# Fitting an antibody to the strands and loops of shufflon protein B

How does a binder cover exposed aromatic rings without stranding the polar groups beside them? That is the problem posed by this site on shufflon protein B from Salmonella enterica, where tryptophans and a phenylalanine lie among serine, threonine and arginine side chains.

The target sequence is: MCQSGIWQNVGAGNIQVVSVTAEAWRFPSTTAWCPAGKKVTGGGANCFTPGGSIWLVHSTPAGDNGWVATCDTTQNQYATIIVHALCL

The starting antibody Fv is: VH: DVQLQESGPSLVKPSQTLSLTCSVTGDFVAHHYWSWIRKFPGNRLEYMGYVKFNGDTVYNPSLKSRISITRDTSKNQYYLDLNSVTTEDTATYYCANVHLEYWGQGTLVTVSA VL: DIVLTQSPATLSVTPGNSVSLSCRASQSIGKGLHWYQQKSHESPRLLIKAVSILNSGIPSRFSGSGSGTDFTLSINSVETEDFGMYFCQQADPDPSTFGGGTKLEIK

All structures and binding outcomes here are computational predictions, not measured in any experiment. Binder residues carry the prefix VH or VL and are numbered sequentially along each chain; residues without a prefix belong to the target. Each step mutates the template, the best design so far, and is compared with it.

## VL K31M and G32Y

VL Lys31 in CDR-L1 packs against Trp25, which VL Gly32 only grazes. What happens with methionine and tyrosine in their places?

The design ranks worse and is set aside. It has no reliable pose from which to read contacts. A tyrosine may be too bulky here, but the lysine's removal could also matter.

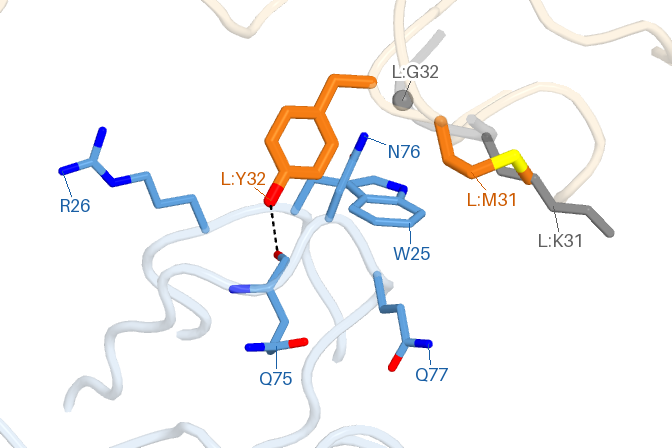
VL K31M and G32Y near Trp25, Arg26 and Asn76, with old side chains gray, new ones orange and target residues blue. Each close-up shows one of several predicted models, with close polar atoms joined by dashes; the text follows the consensus of the predictions, so the two can differ.

## VL G32A and H34M

VL His34 also rests on Trp25. How does methionine fare there, with alanine replacing the lightly touching VL Gly32?

The modelled interface improves, and this becomes the template. Both new residues pack on Trp25, although the salt bridges from VL Asp92 and VL Asp94 to Arg26 disappear. A methyl group and a flexible nonpolar chain plausibly suit the indole ring.

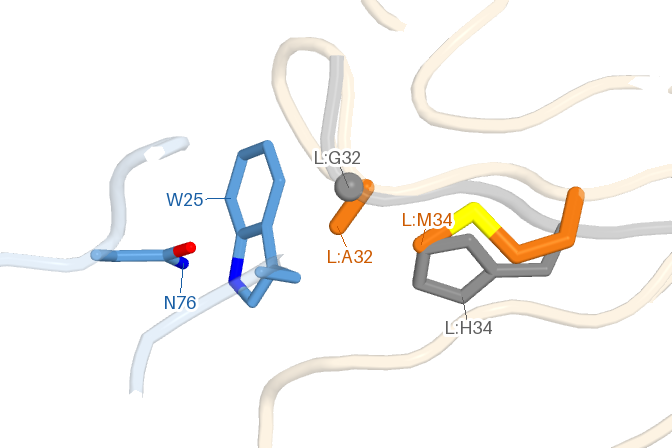
VL G32A and H34M beside Trp25 and Asn76.

## VH G26A and F28L

In CDR-H1, VH Gly26 brushes Trp33, while VH Phe28 lies against Trp33, Ala62 and Gly63. Can alanine and leucine take over?

The pair is predicted to impair binding and is dropped. The alanine adds little, and the leucine keeps only Ala62. VH Asp27 also leaves Trp33, so poorer coverage of that ring is a likely cause.

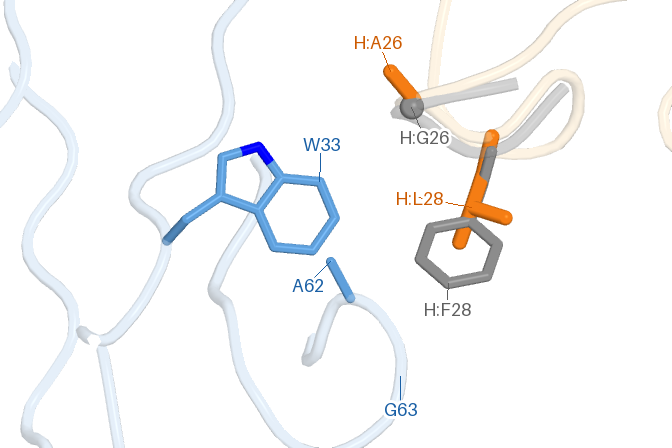
VH G26A and F28L with Trp33, Ala62 and Gly63.

## VH H32R

VH His32 hydrogen-bonds to Ser29 and Thr31 and packs on Thr30. What does arginine make of this polar stretch?

It ranks better and is carried forward. Arginine keeps those contacts and adds packing on Ser29, and the salt bridge between VL Asp94 and Arg26 returns. Its long chain and hydrogen-donating tip probably suit a row of hydroxyl-bearing residues.

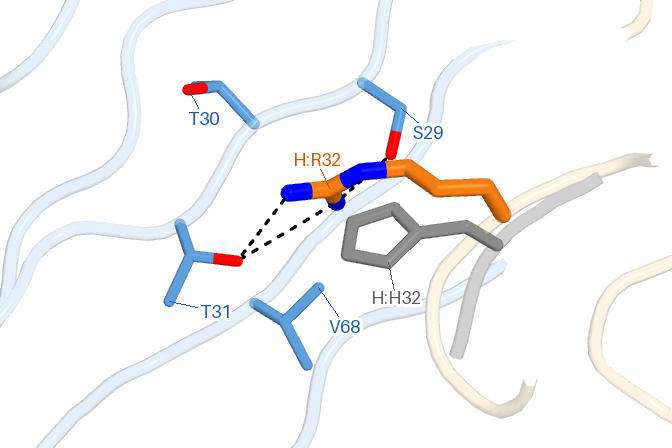
VH H32R alongside Ser29, Thr30 and Thr31.

## VH F53W and VL P95G

VH Phe53 in CDR-H2 covers Val57 and His58; VL Pro95 in CDR-L3 has no lasting target contact. What follows from tryptophan and glycine?

Predicted binding improves, and both mutations stay. Tryptophan preserves the packing and hydrogen-bonds to the Val57 backbone, which phenylalanine cannot do. The glycine makes no steady contact but may relax its loop, where VL Pro93 now reaches Phe27. Either could contribute.

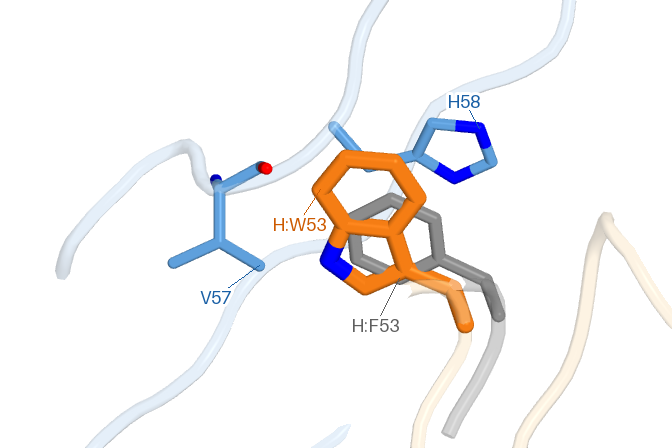
VH F53W against Val57 and His58.

## VH H99R with VL M34R and A91K

VH His99 in CDR-H3 packs on Ala24 and Phe27 and bonds to the Trp25 backbone. VL Ala91 contacts Trp25, and VL Met34 here just skims Tyr78. How do three basic residues fare?

The design ranks far worse, yields no dependable pose and is discarded. Crowding long, positive side chains around aromatic rings, close to Arg26, probably costs both space and hydration.

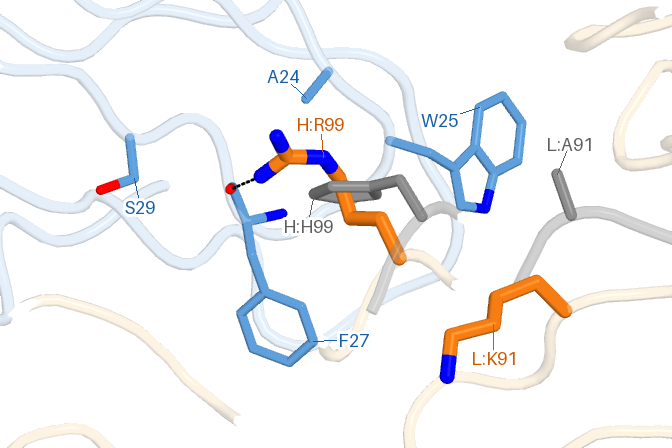
VH H99R and VL A91K near Ala24, Trp25 and Phe27.

## VL D92E

VL Asp92 now forms a salt bridge with Arg26 and packs on Asn76. Does an extra methylene matter?

The modelled interface deteriorates, so aspartate stays. Glutamate hydrogen-bonds to Asn76 but misses Arg26, and VL Pro93 shifts off Phe27. The longer side chain seems to fit this loop less well despite having the same charge.

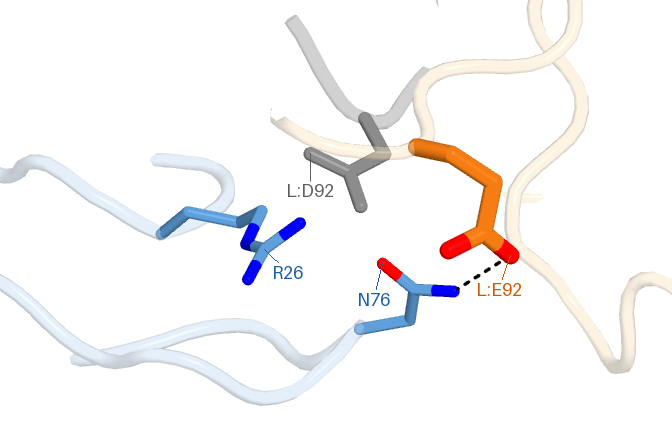
VL D92E with Arg26 and Asn76, the old binder overlaid on the new pose.

## VH H31Y and H99N

VH His31 sits on Ala62 and Val68, while VH His99 touches Ala24, Phe27 and the Trp25 backbone. What if they become tyrosine and asparagine?

The result ranks better and is the new template. Tyrosine keeps the packing, and its backbone bonds to Ser29. Asparagine retains the Trp25 backbone bond and packs on that residue, while VL Ala91 also gains a hydrogen bond to it. A closer fit around Trp25 may help, though the mutations' separate effects are unknown.

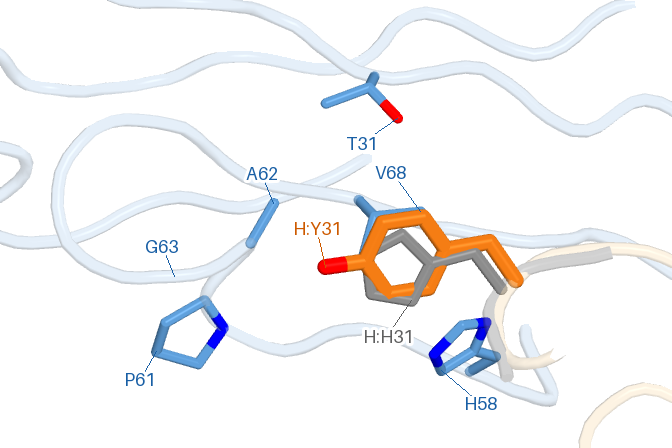
VH H31Y near Ala62, Gly63 and Val68.

## VH R32Q and VL D92E

VH Arg32 spans Ser29, Thr30 and Thr31, and VL Asp92 engages Arg26 and Asn76. Can glutamine and glutamate do those jobs?

Predicted binding falls sharply, and neither is kept. This time glutamate retains the aspartate's contacts, whereas glutamine holds only the Ser29 hydrogen bond. That points toward the lost arginine, though glutamate was unfavorable on its own earlier.

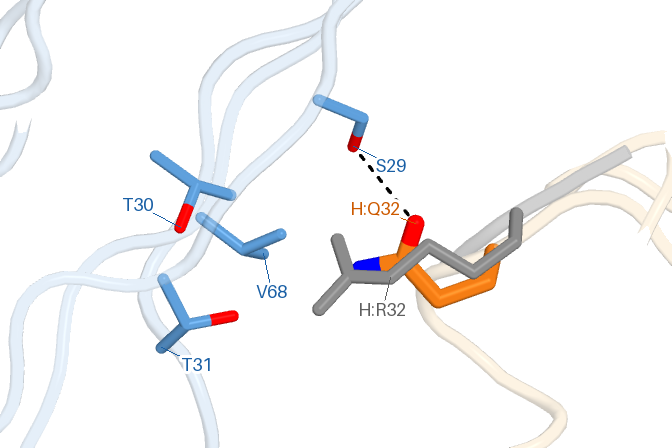
VH R32Q beside Ser29, Thr30 and Thr31.

## VL D92L

What if leucine, similar in shape but nonpolar, replaces VL Asp92 between Arg26 and Asn76?

The design ranks worse, leaving the template unchanged. Leucine packs on Asn76 but can form neither the hydrogen bond to it nor the salt bridge to Arg26. Taken with the glutamate result, this suggests that both polarity and length matter.

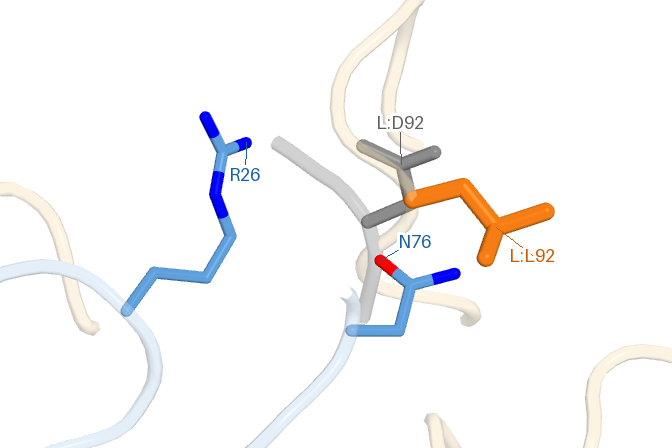
VL D92L next to Arg26 and Asn76.

## VH Y31W and Y33N

VH Tyr31 contacts Ser29, Ala62 and Val68. VH Tyr33 packs on Phe27 and Thr70 and hydrogen-bonds to Asp72. How do tryptophan and asparagine compare?

The modelled interface deteriorates, and the pair is rejected. Tryptophan spreads onto Trp33 and His58 but lacks the Ser29 bond, and asparagine hardly reaches Phe27. VH Lys52 also approaches Arg26, so charge repulsion may add to the cost.

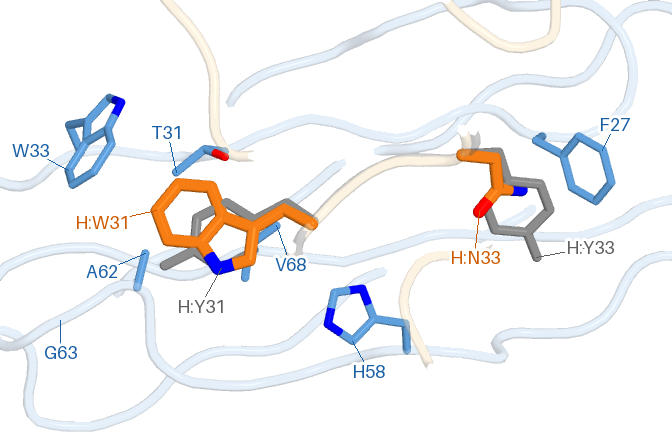
VH Y31W and Y33N among Phe27, Trp33, His58, Ala62 and Val68.

## VH Y33A and Y50F

VH Tyr33 and VH Tyr50 both lean on Phe27, the former also reaching Thr70 and Asp72. What comes of trimming them to alanine and phenylalanine?

The ranking is essentially unchanged, and the template stands. Alanine has no steady contact, but phenylalanine stays on Phe27, and VH Trp53 picks up Phe27 and Thr70. Neighbors apparently compensate, making the Asp72 bond look dispensable.

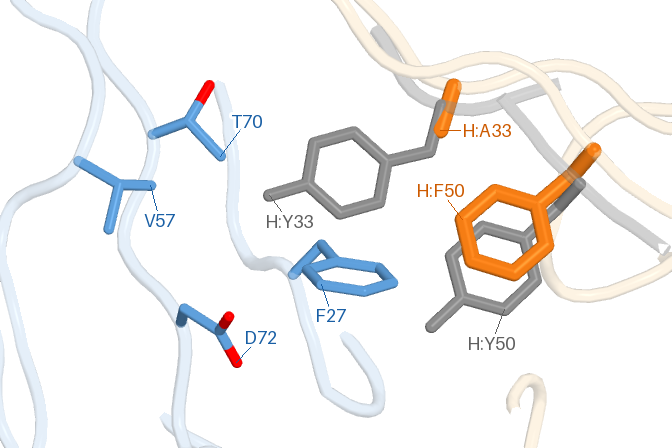
VH Y33A and Y50F with Phe27, Thr70 and Asp72.

## VH W53R and VL A32M

VH Trp53 packs on Val57 and His58 and bonds to the Val57 backbone; VL Ala32 touches Trp25. What do arginine and methionine bring?

They are predicted to impair binding severely and are dropped. Arginine bonds to His58 but abandons Val57. Methionine reaches Trp25 and Asn76, while VH Asn99 and VL Met34 stop packing on Trp25. Both the missing ring and crowding at Trp25 are plausible causes.

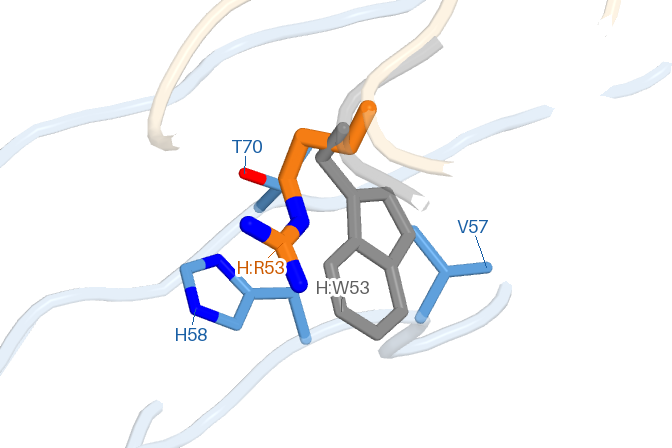
VH W53R near Val57, His58 and Thr70.

## VH R32Q and VL A32N

How does the design respond when glutamine replaces VH Arg32 along Ser29 to Thr31, and asparagine replaces VL Ala32 on Trp25?

It ranks much worse and is not retained. Asparagine still packs on Trp25, but glutamine again bonds only to Ser29. The recurring loss of Thr30 and Thr31 implicates the glutamine, though a polar amide against the indole may also hurt.

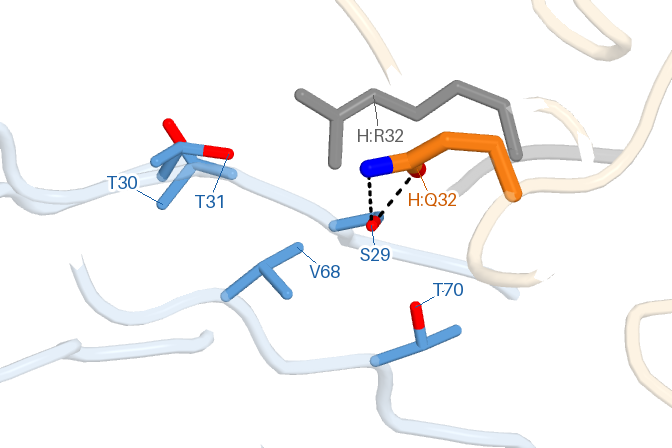
VH R32Q with Ser29, Thr30, Thr31 and Val68.

## VH R32H and W53F

VH Arg32 holds Ser29 through Thr31, and VH Trp53 holds Val57 and His58. What happens when the starting residues return?

The modelled interface deteriorates, so arginine and tryptophan remain. Histidine contacts only Ser29, and phenylalanine packs without the Val57 backbone bond. The loss of these polar contacts fits the earlier gains at both positions.

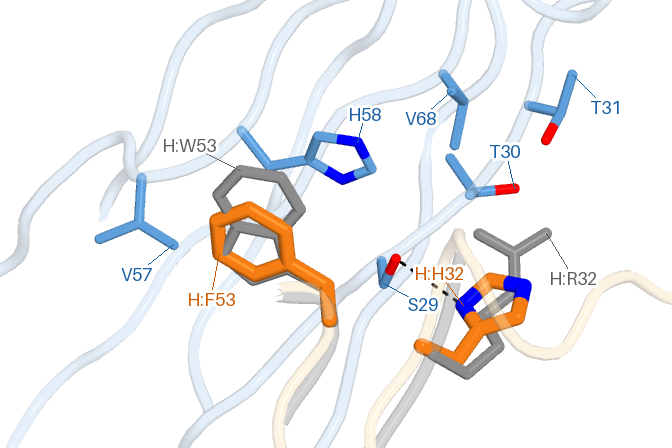
VH R32H and W53F with Ser29, Thr31, Val57 and His58.

## VH Y31T and Y33T with VL A50L

VH Tyr31 rests on Ala62 and Val68, VH Tyr33 on Phe27 and Thr70, and VL Ala50 in CDR-L2 on Tyr78. What is the effect of two threonines and a leucine?

The design ranks far worse and is discarded. VH Thr31 keeps Val68 and gains a backbone bond to Thr70, but VH Thr33 scarcely meets Phe27. Leucine extends onto Trp25, and VH Asn99 loses its hold there. Thinner aromatic coverage and intrusion at Trp25 may both contribute.

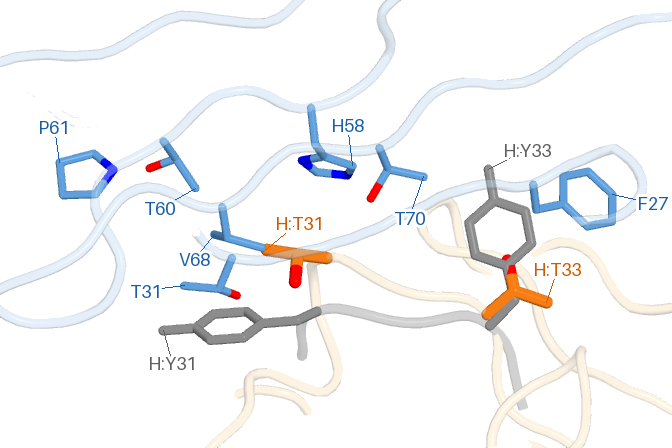
VH Y31T and Y33T near Phe27, Val68 and Thr70.

## VH Y33I with VL L33V and S96T

VH Tyr33 contacts Phe27, Thr70 and Asp72, while VL Leu33 and VL Ser96 make no sustained target contact. How do isoleucine, valine and threonine fare?

The modelled interface improves, and all three enter the template. Isoleucine packs on Phe27, VH Trp53 takes over Thr70, and VH Tyr31 gains Trp33 and a bond to the Gly63 backbone. A compact hydrophobe may let these neighbors settle. The VL mutations still lack steady contacts but could act indirectly.

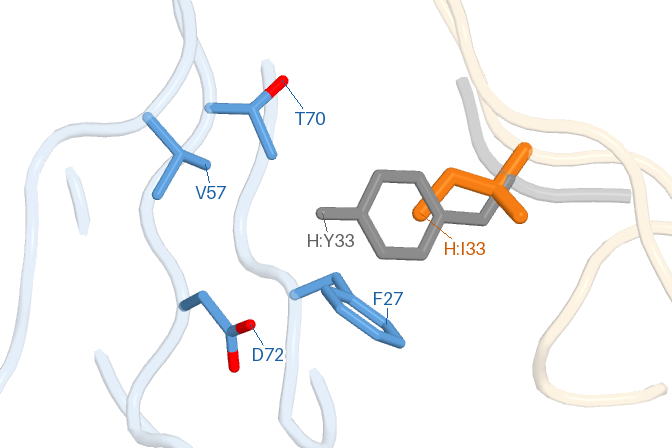
VH Y33I with Phe27, Thr70 and Asp72.

## VH Y50F with VL M34L and D94F

VH Tyr50 now only grazes Phe27, VL Met34 packs on Trp25, and VL Asp94 pairs with Arg26. What do phenylalanine, leucine and phenylalanine do in these places?

Predicted binding drops steeply, and the template is kept. Both new rings pack on Phe27, and VL Phe94 also on Arg26, but its salt bridge is gone. Leucine and VH Asn99 lose contact with Trp25. The added nonpolar packing apparently cannot repay those losses.

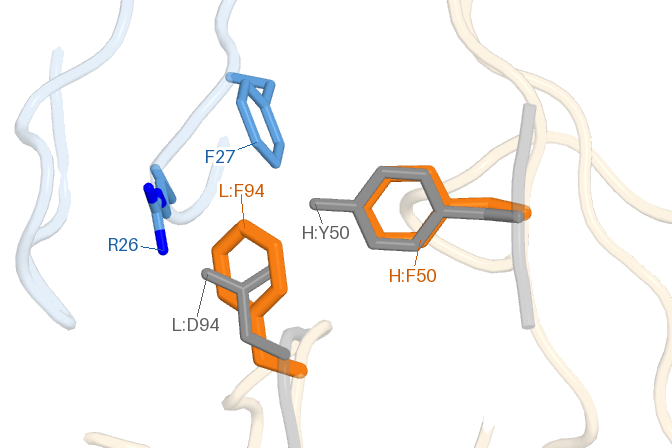
VH Y50F and VL D94F beside Arg26 and Phe27.

## The resulting design

The best design is the one from the step introducing VH Y33I. It ranks far better than the start, with a confidently modelled interface. It carries VH H31Y, H32R, Y33I, F53W and H99N, and VL G32A, L33V, H34M, P95G and S96T.

Its sequence is: VH: DVQLQESGPSLVKPSQTLSLTCSVTGDFVAYRIWSWIRKFPGNRLEYMGYVKWNGDTVYNPSLKSRISITRDTSKNQYYLDLNSVTTEDTATYYCANVNLEYWGQGTLVTVSA VL: DIVLTQSPATLSVTPGNSVSLSCRASQSIGKAVMWYQQKSHESPRLLIKAVSILNSGIPSRFSGSGSGTDFTLSINSVETEDFGMYFCQQADPDGTTFGGGTKLEIK

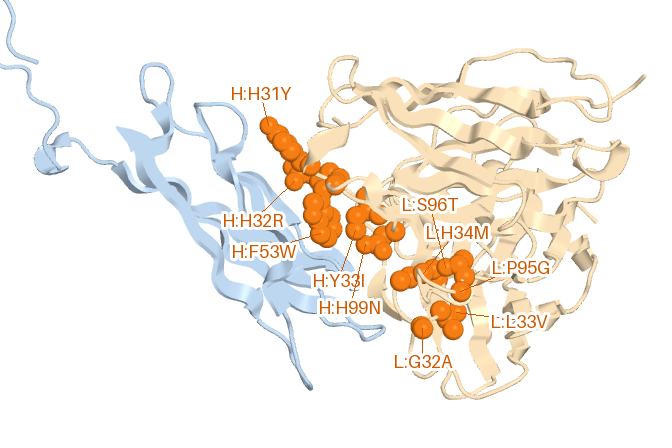
The final complex, with the target pale blue, the binder pale orange and mutated side chains as orange spheres.

## What does this target want from a binder?

The predictions favor a close enclosure of Trp25 by small residues at VL 32, 50 and 91, methionine at VL 34, and asparagine at VH 99 bonding to the target backbone. Phe27 suits nonpolar partners such as VH Ile33, VH Val98 and VL Pro93. Aromatic rings at VH 28 and 31 cover Trp33, and tryptophan at VH 53 covers Val57, His58 and Thr70.

The favored polar partners are arginine at VH 32 for Ser29 through Thr31, and aspartates at VL 92 and 94 near Asn76 and Arg26. The models argue against shortening that arginine, replacing those acids with hydrophobes, or crowding Trp25 with bulk or positive charge. Many of these preferences come from combined mutations, so the clearest single-position evidence is for VH Arg32 and VL Asp92.